A tryptophan on a loop, with tyrosines nearby, is the most distinctive residue of this site on the target, an Activator of Hsp90 ATPase homologue 1/2-like C-terminal domain-containing protein. The starting design was an 88-residue helical minibinder. All structures and judgments of binding were computed, and none was checked by experiment.

Target sequence: MKPTSEKSTRTPRAKKPALRTTTIKQKEFIRAKPVEIYDALLNEQKHSAFTGARATCERRVGGRFTAWDGYISGKNLKLENASRIVQEWKTTEWPSGCKPSLLELKFKVKGRGTEVTMIQKNVPSIQADNYRRGWIDYYWQPLKKYFSGNRWKTSFEF

Starting design: QESLAELMKDAERLMRQLKKTSNSRESKFLERHMRRVLEQMRRALKEQRRARERGASKEEQERIEIRIRFYRRRLDIYREMMRELLRQ

Predicted complex (target, then binder):
Amino acid sequence: MKPTSEKSTRTPRAKKPALRTTTIKQKEFIRAKPVEIYDALLNEQKHSAFTGARATCERRVGGRFTAWDGYISGKNLKLENASRIVQEWKTTEWPSGCKPSLLELKFKVKGRGTEVTMIQKNVPSIQADNYRRGWIDYYWQPLKKYFSGNRWKTSFEF
Amino acid sequence: QESLAELMKDAERLMRQLKKTSNSRESKFLERHMRRVLEQMRRALKEQRRARERGASKEEQERIEIRIRFYRRRLDIYREMMRELLRQ
């Protein structure tokens, strides 16, 4: 027996089915210190330099950012110096009604460089392969090139 | 390999076809974003021509080429999504 104060349970008109989402996971090694990679991603001049396209960043929790001439946009959710970045992240290709992805980057010292672990949740499945390749082509490879200039430095130079 | 001019012409054709056959939110979304990418592509191509004419540095010309390649990939994505909608 239903409560006497129960409101109508009639559902709204059927909505279009939500697009399926998936998680992207990537792990990369970059020959630079964690703080250097962390800073390059959050400093708009360095971010613009390694990508070749304009980036902006309000470097604080709750601050907004853009990259790739405004193609990428989002909001900083966590900024743990040299160790972890969490962001809401979307593009101008993001389907209507979909939440931004949740992007997490972790930086851990590994040998003479940094292991960067990326987990990006809530990525629309139809776009996932493009973003998987996009991270490699437009972020990881450019970052590796950006930091490659240290190969001639030796511990004995002083 | 499809030339960039052929790709852009095809993108405009797909937008016209989609507009004739659909008024859905998805079709309007794709048309809007395809049009934006085409505009960005045209601007980048104009910038490339101007940079070549004034003898811009190799680095500047390379940055423009990266952007053109980036926008080409976006056009490929939107064209595929439009073809999918037209098949419905």

The binder met the target mainly through its third helix, with some help from its second. Each candidate carried one mutation in the binder and was compared with the template, the best design up to that point.

## Candidate 1: R74Y

Binder R74, on the third helix, lay against target Y71, hydrogen-bonded to it and formed a salt bridge with target E93. R74Y was a poorer predicted binder, and the template was kept. The model could not place the candidate reliably, so its contacts were unknown. Losing the positive charge opposite E93 may have contributed.

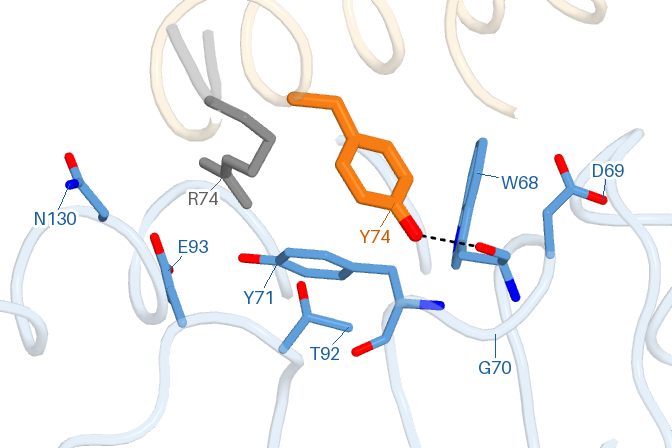
R74Y near target Y71 and E93, with the old side chain in gray, the new one in orange and target residues in blue. The close-ups each come from a single predicted structure, whose polar contacts are dashed; the text goes by what most predictions agree on, which may be fewer bonds.

## Candidate 2: F29S

On the second helix, binder F29 rested on target P95. With F29S the design was more likely to bind, by the model, and it became the template.

The serine made no lasting contact with the target, but the binder shifted. Binder Q40 reached target D69, binder E62 formed a salt bridge with target K145, and binder I66 moved from target W68 to Y138. Binder R74 lost its hydrogen bond to target Y71, and binder I77 left target N130. Removing the bulky ring probably allowed a more favorable seating.

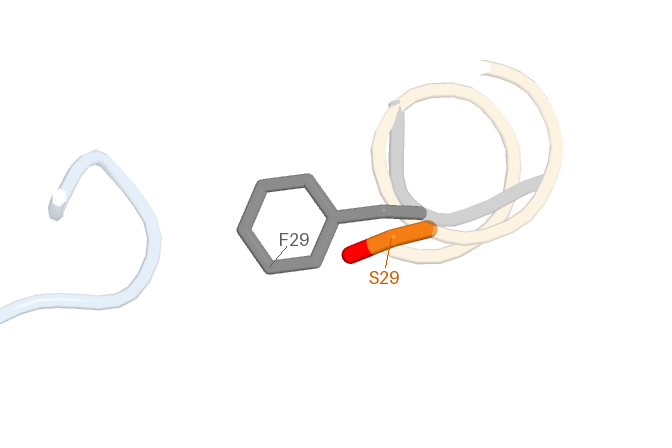
F29S, with the old binder laid onto the new pose and no target residue near enough to draw.

## Candidate 3: F70M

Binder F70, on the third helix, sat against an aromatic cluster formed by target W68, Y71 and Y138. F70M proved a far poorer predicted binder and was discarded. No dependable placement emerged. Methionine is hydrophobic but flexible, and it probably could not replace the flat surface that a ring offers to other rings.

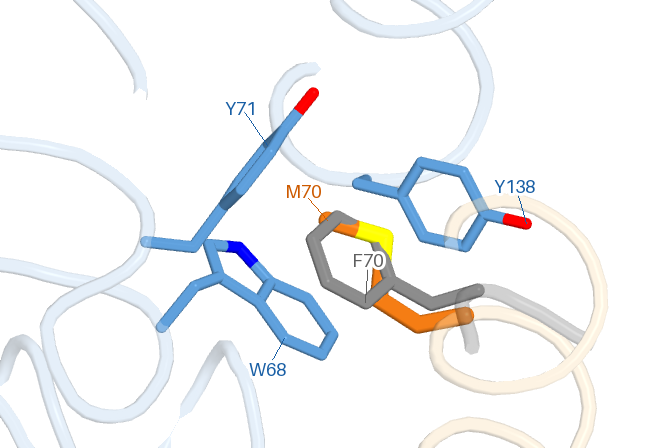
F70M beside target W68, Y71 and Y138.

## Candidate 4: F70H

F70H put a smaller, polar ring in place of the phenylalanine that touched target W68, Y71 and Y138. By the model, this candidate was much less likely to bind, and F70 stayed. Its position on the target was also uncertain. This template seemed to depend heavily on the hydrophobic contact supplied by F70.

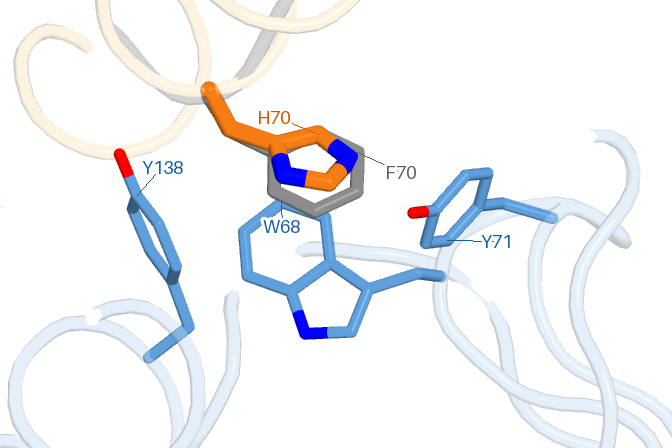
F70H laid onto the earlier design's pose, with target W68, Y71 and Y138.

## Candidate 5: R69I

Binder R69, on the third helix, only grazed target Y138. R69I left predicted binding essentially unchanged and was not adopted. The isoleucine made equally marginal contact with Y138, suggesting that neither charge nor hydrophobicity counted for much here.

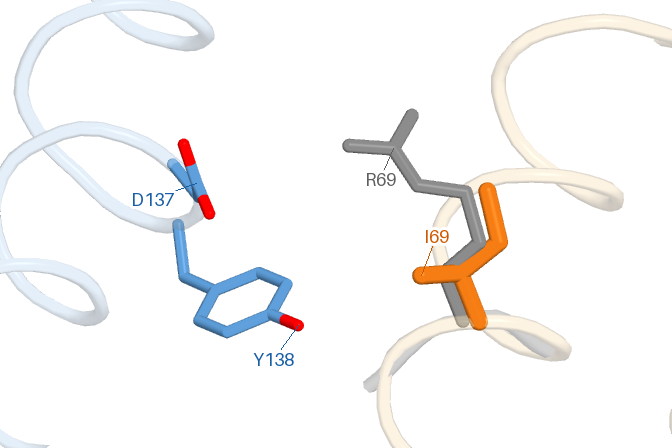
R69I next to target D137 and Y138.

## Candidate 6: R73W

Binder R73, on the third helix, formed a salt bridge with target D137 but also pressed against the like-charged target R133. R73W gave a far better predicted binder and became the template.

The tryptophan lay against target Y71, N130, Y131, G134 and Y138 and hydrogen-bonded to the backbone of N130. The binder shifted again: its I66 returned from target Y138 to W68, and its R69 gained packing and a backbone hydrogen bond with Y138. Contacts between binder Q40 and target D69, and between binder R67 and target W68, disappeared.

Because glycine has no side chain, target G134 probably left room for a broad ring among the tyrosines. Filling that space and removing the charge repulsion apparently outweighed the lost salt bridge.

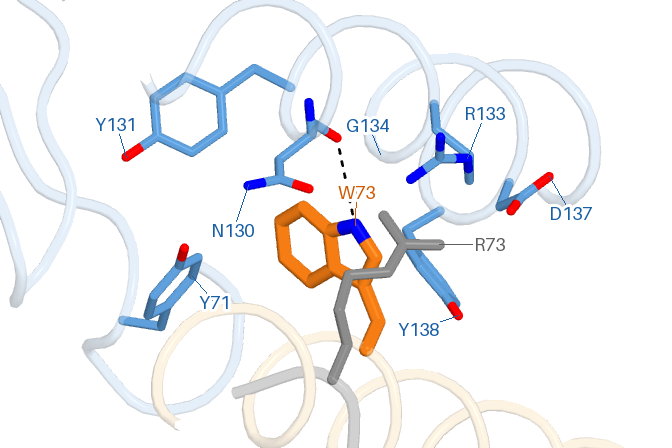
R73W among target Y71, N130, Y131, R133, G134, D137 and Y138.

## Candidate 7: F70H

F70H was tried again on the template carrying W73, where binder F70 still touched target W68, Y71 and Y138. This time the candidate was about as likely to bind as the template, by the model, and F70 was retained. The histidine kept the same aromatic partners. The neighboring W73 probably held the helix well enough to tolerate a smaller, polar ring, which illustrated how a mutation's effect can depend on its background.

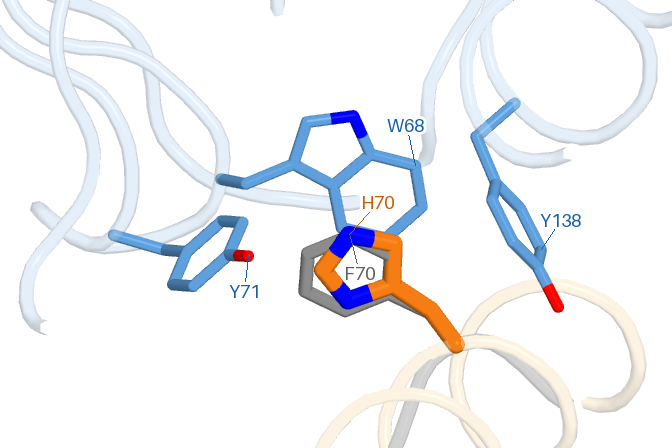
F70H against target W68, Y71 and Y138.

## Candidate 8: L85E

Binder L85, near the end of the third helix, had no persistent contact with the target. L85E was a poorer predicted binder and was set aside. The glutamate also stayed clear of the target, yet binder W73 lost its hydrogen bond to the target N130 backbone. The contacts did not explain this distant effect, although the new charge may have disturbed the binder's own packing.

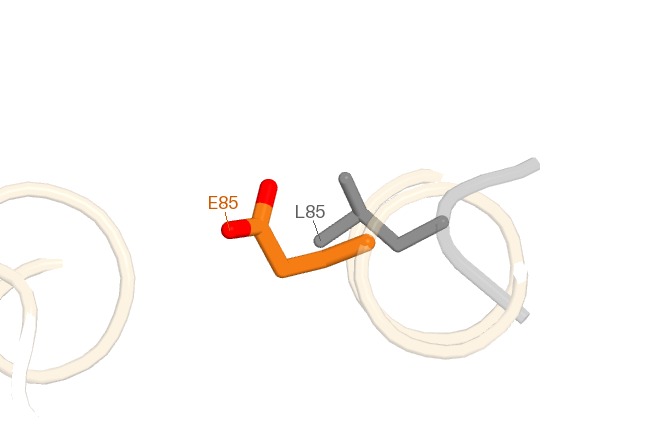
L85E, with no target residue near enough to draw.

## Candidate 9: I77F

One helical turn beyond W73, binder I77 touched target E93 and N130. I77F made binding much less likely, by the model, so isoleucine was kept.

The phenylalanine left E93 and lay against target Q127 and N130. Binder W73 lost its packing on target Y71 and traded its hydrogen bond to the N130 backbone for another with that residue, while binder R69 stopped packing against target Y138. Binder R67 gained a hydrogen bond to the target G52 backbone and binder R74 a salt bridge with target E93, but these did not compensate. The larger side chain probably crowded W73 out of its preferred position.

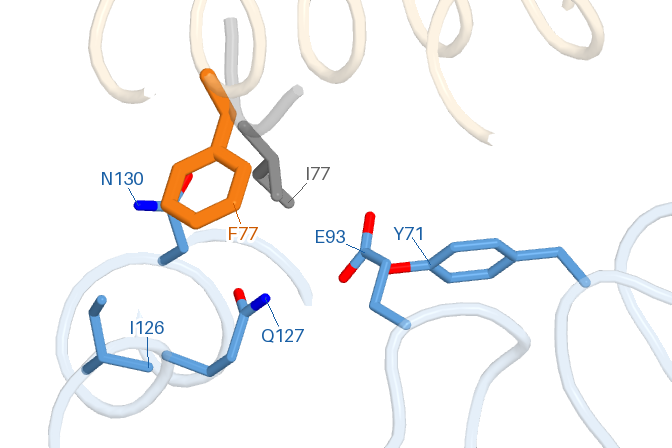
I77F near target Y71, E93, I126, Q127 and N130.

## Candidate 10: F70Y

F70Y added a hydroxyl to the binder ring that faced target W68, Y71 and Y138. The result was a far poorer predicted binder, and the template stood.

The tyrosine kept those partners, but its neighbors suffered. Binder I66 left target W68, binder R69 stopped packing against target Y138, and binder W73 lost its bond to the target N130 backbone. Since this template had tolerated the polar histidine, the added length was a likelier cause than polarity alone.

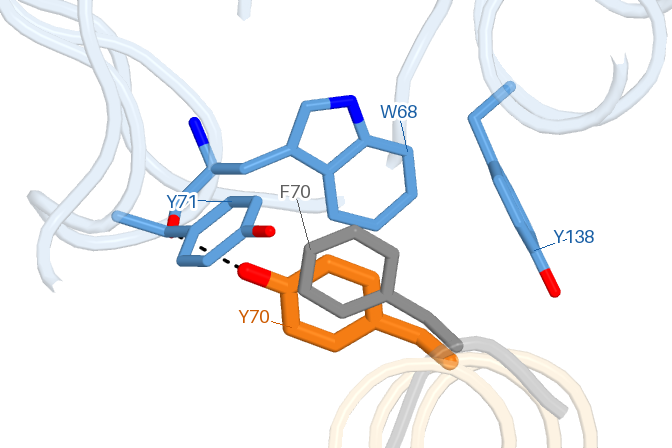
F70Y with target W68, Y71 and Y138.

## Candidate 11: I66L

Binder I66, one turn before F70, touched target W68. The model judged I66L more likely to bind, and it was carried forward as the template.

The leucine kept W68 and also reached target T51, Y138 and P142, while binder R67 gained a hydrogen bond to the target G52 backbone. Leucine is the same size as isoleucine but branches farther from the backbone, which probably placed its methyl groups deeper in this largely hydrophobic patch.

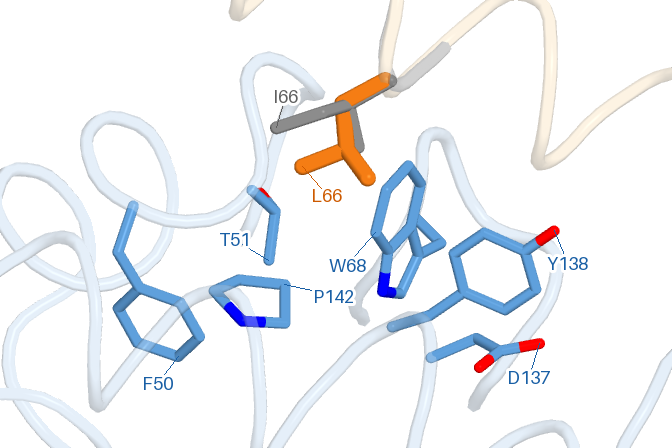
I66L among target F50, T51, W68, D137, Y138 and P142.

## Candidate 12: S29Q

Binder S29, on the second helix, had no regular partner on the target. S29Q was neither a better nor a poorer predicted binder, and serine remained. Glutamine found no partner either, consistent with the earlier gain having come from removing phenylalanine rather than from anything particular to serine.

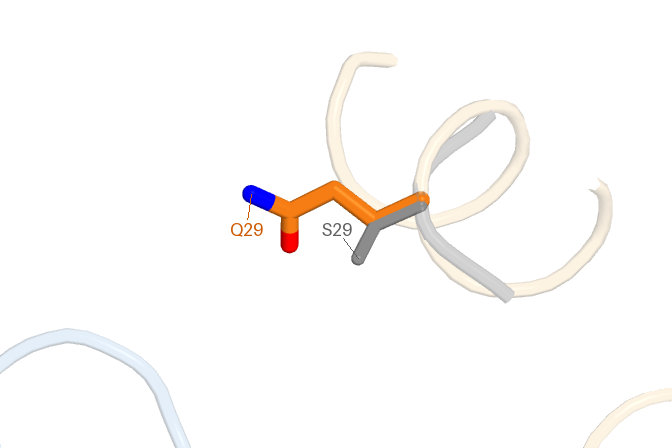
S29Q, with no target residue within drawing range.

## Candidate 13: F70W

F70W enlarged the binder ring in contact with target W68, Y71 and Y138. This candidate was less likely to bind, by the model, and was dropped. The tryptophan touched the same residues, so the contacts gave no clear explanation. Together with the tyrosine result, the outcome suggested limited room for anything larger than phenylalanine.

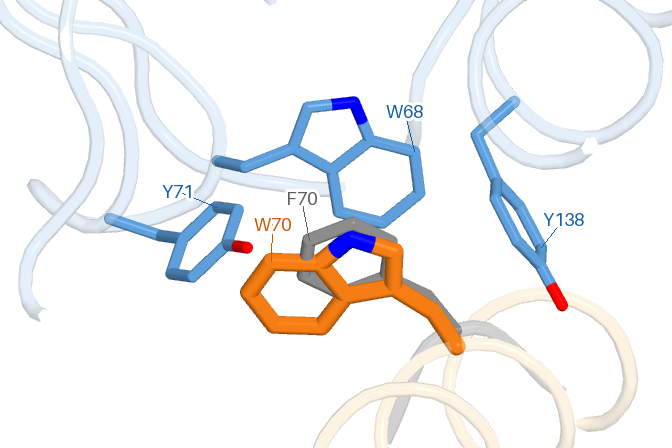
F70W facing target W68, Y71 and Y138.

## Candidate 14: H33N

Binder H33, on the second helix, lay against target T92 and hydrogen-bonded to its backbone. H33N yielded a comparable predicted binder, so the template did not change. The asparagine preserved both interactions and added another hydrogen bond to T92. However, binder Y78 lost its own bond to T92 and binder M81 left target E93, which may have cancelled any gain.

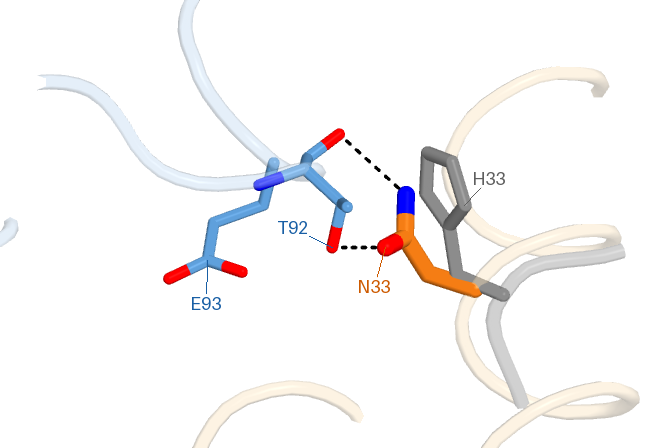
H33N beside target T92 and E93.

## Candidate 15: R69A

Binder R69 now packed against target Y138 and shared a backbone hydrogen bond with it. By the model, R69A was about equally likely to bind, and it was not taken up. The packing disappeared but the hydrogen bond survived. As with the earlier isoleucine, the arginine side chain appeared dispensable.

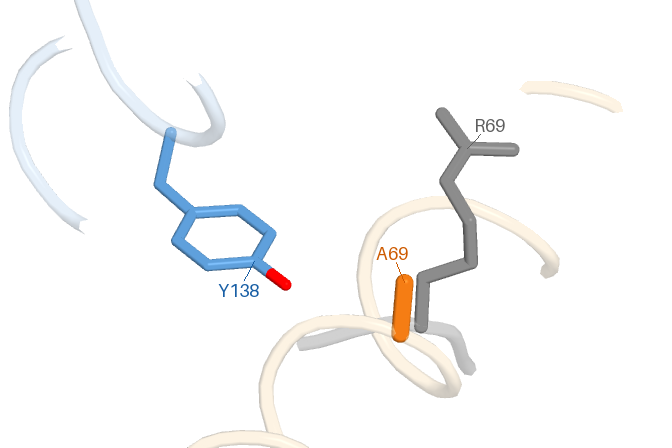
R69A next to target Y138.

## Candidate 16: R63Y

Binder R63, early in the third helix, rested on target G52. Predicted binding held level with R63Y, and the arginine was kept. The tyrosine spread across target F50, T51 and G52, but this wider contact at the rim of the site apparently added little.

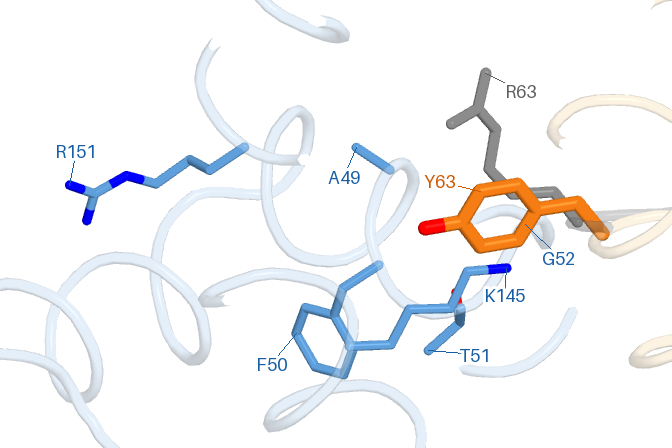
R63Y near target A49, F50, T51, G52, K145 and R151.

## Candidate 17: H33Y

H33Y replaced the binder histidine that touched target T92 and hydrogen-bonded to its backbone. The candidate was a predicted binder on a par with the template, which was retained. The tyrosine kept both interactions and reached target E93, while binder Y78 lost its hydrogen bond to T92. As with asparagine, contacts seemed to be exchanged without net benefit.

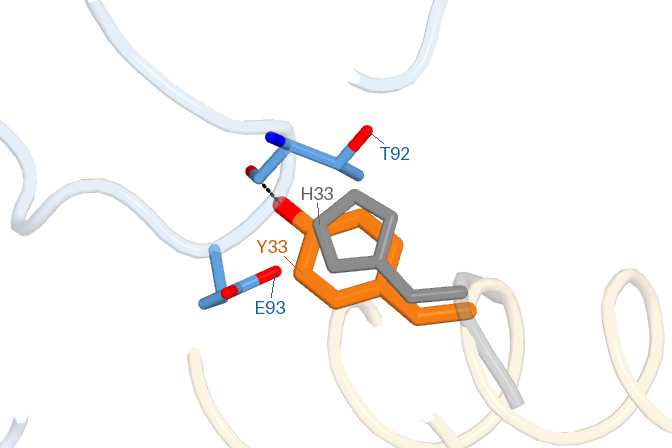
H33Y alongside target T92 and E93.

## The resulting design

The best design was candidate 11, carrying F29S+I66L+R73W. It was a far better predicted binder than the starting design, and its interface was modelled with confidence.

Final sequence: QESLAELMKDAERLMRQLKKTSNSRESKSLERHMRRVLEQMRRALKEQRRARERGASKEEQERIELRIRFYRWRLDIYREMMRELLRQ

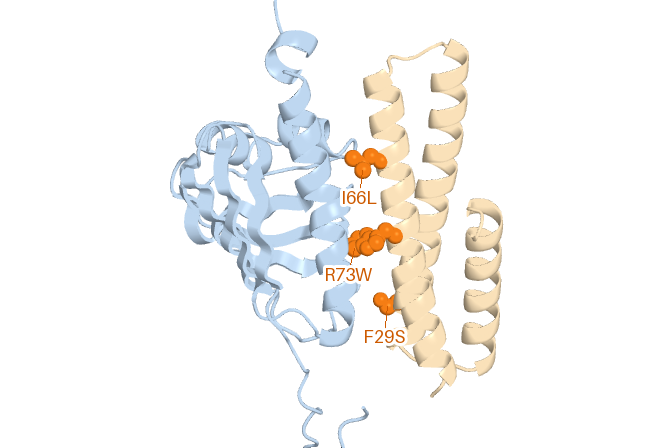
The whole final complex, with the target in pale blue, the binder in pale orange and side chains that differ from the start as orange spheres.

## What the target wants from a binder

The predictions favored a hydrophobic stripe along the binder's third helix, at positions 66, 70, 73 and 77, laid over target W68, Y71, Y138 and the helix bearing N130. Shape mattered at each position. Leucine at 66 reached toward target T51 and P142, phenylalanine at 70 suited the aromatic cluster, tryptophan at 73 covered target G134 and bonded to the N130 backbone, and the compact isoleucine at 77 appeared to leave room for that tryptophan.

Polar contacts bordered the stripe, although most were not tested directly. Binder E62 paired with target K145, binder R67 bonded to the target G52 backbone, binder Y71 to target D69, and binder Y78 to target T92 and E93. Arginine was preferred to tyrosine at binder position 74 in the starting design. Binder position 33 accepted histidine, asparagine or tyrosine, each bonding to the target T92 backbone. Positions 63 and 69 tolerated the changes tried, and a polar residue sufficed at 29.

The predictions disfavored arginine at binder position 73, close to target R133, as well as phenylalanine at 29 or 77 and glutamate at 85. At 70, tyrosine and tryptophan were unfavorable, as was methionine in the earlier template, and histidine was tolerated only once W73 was present.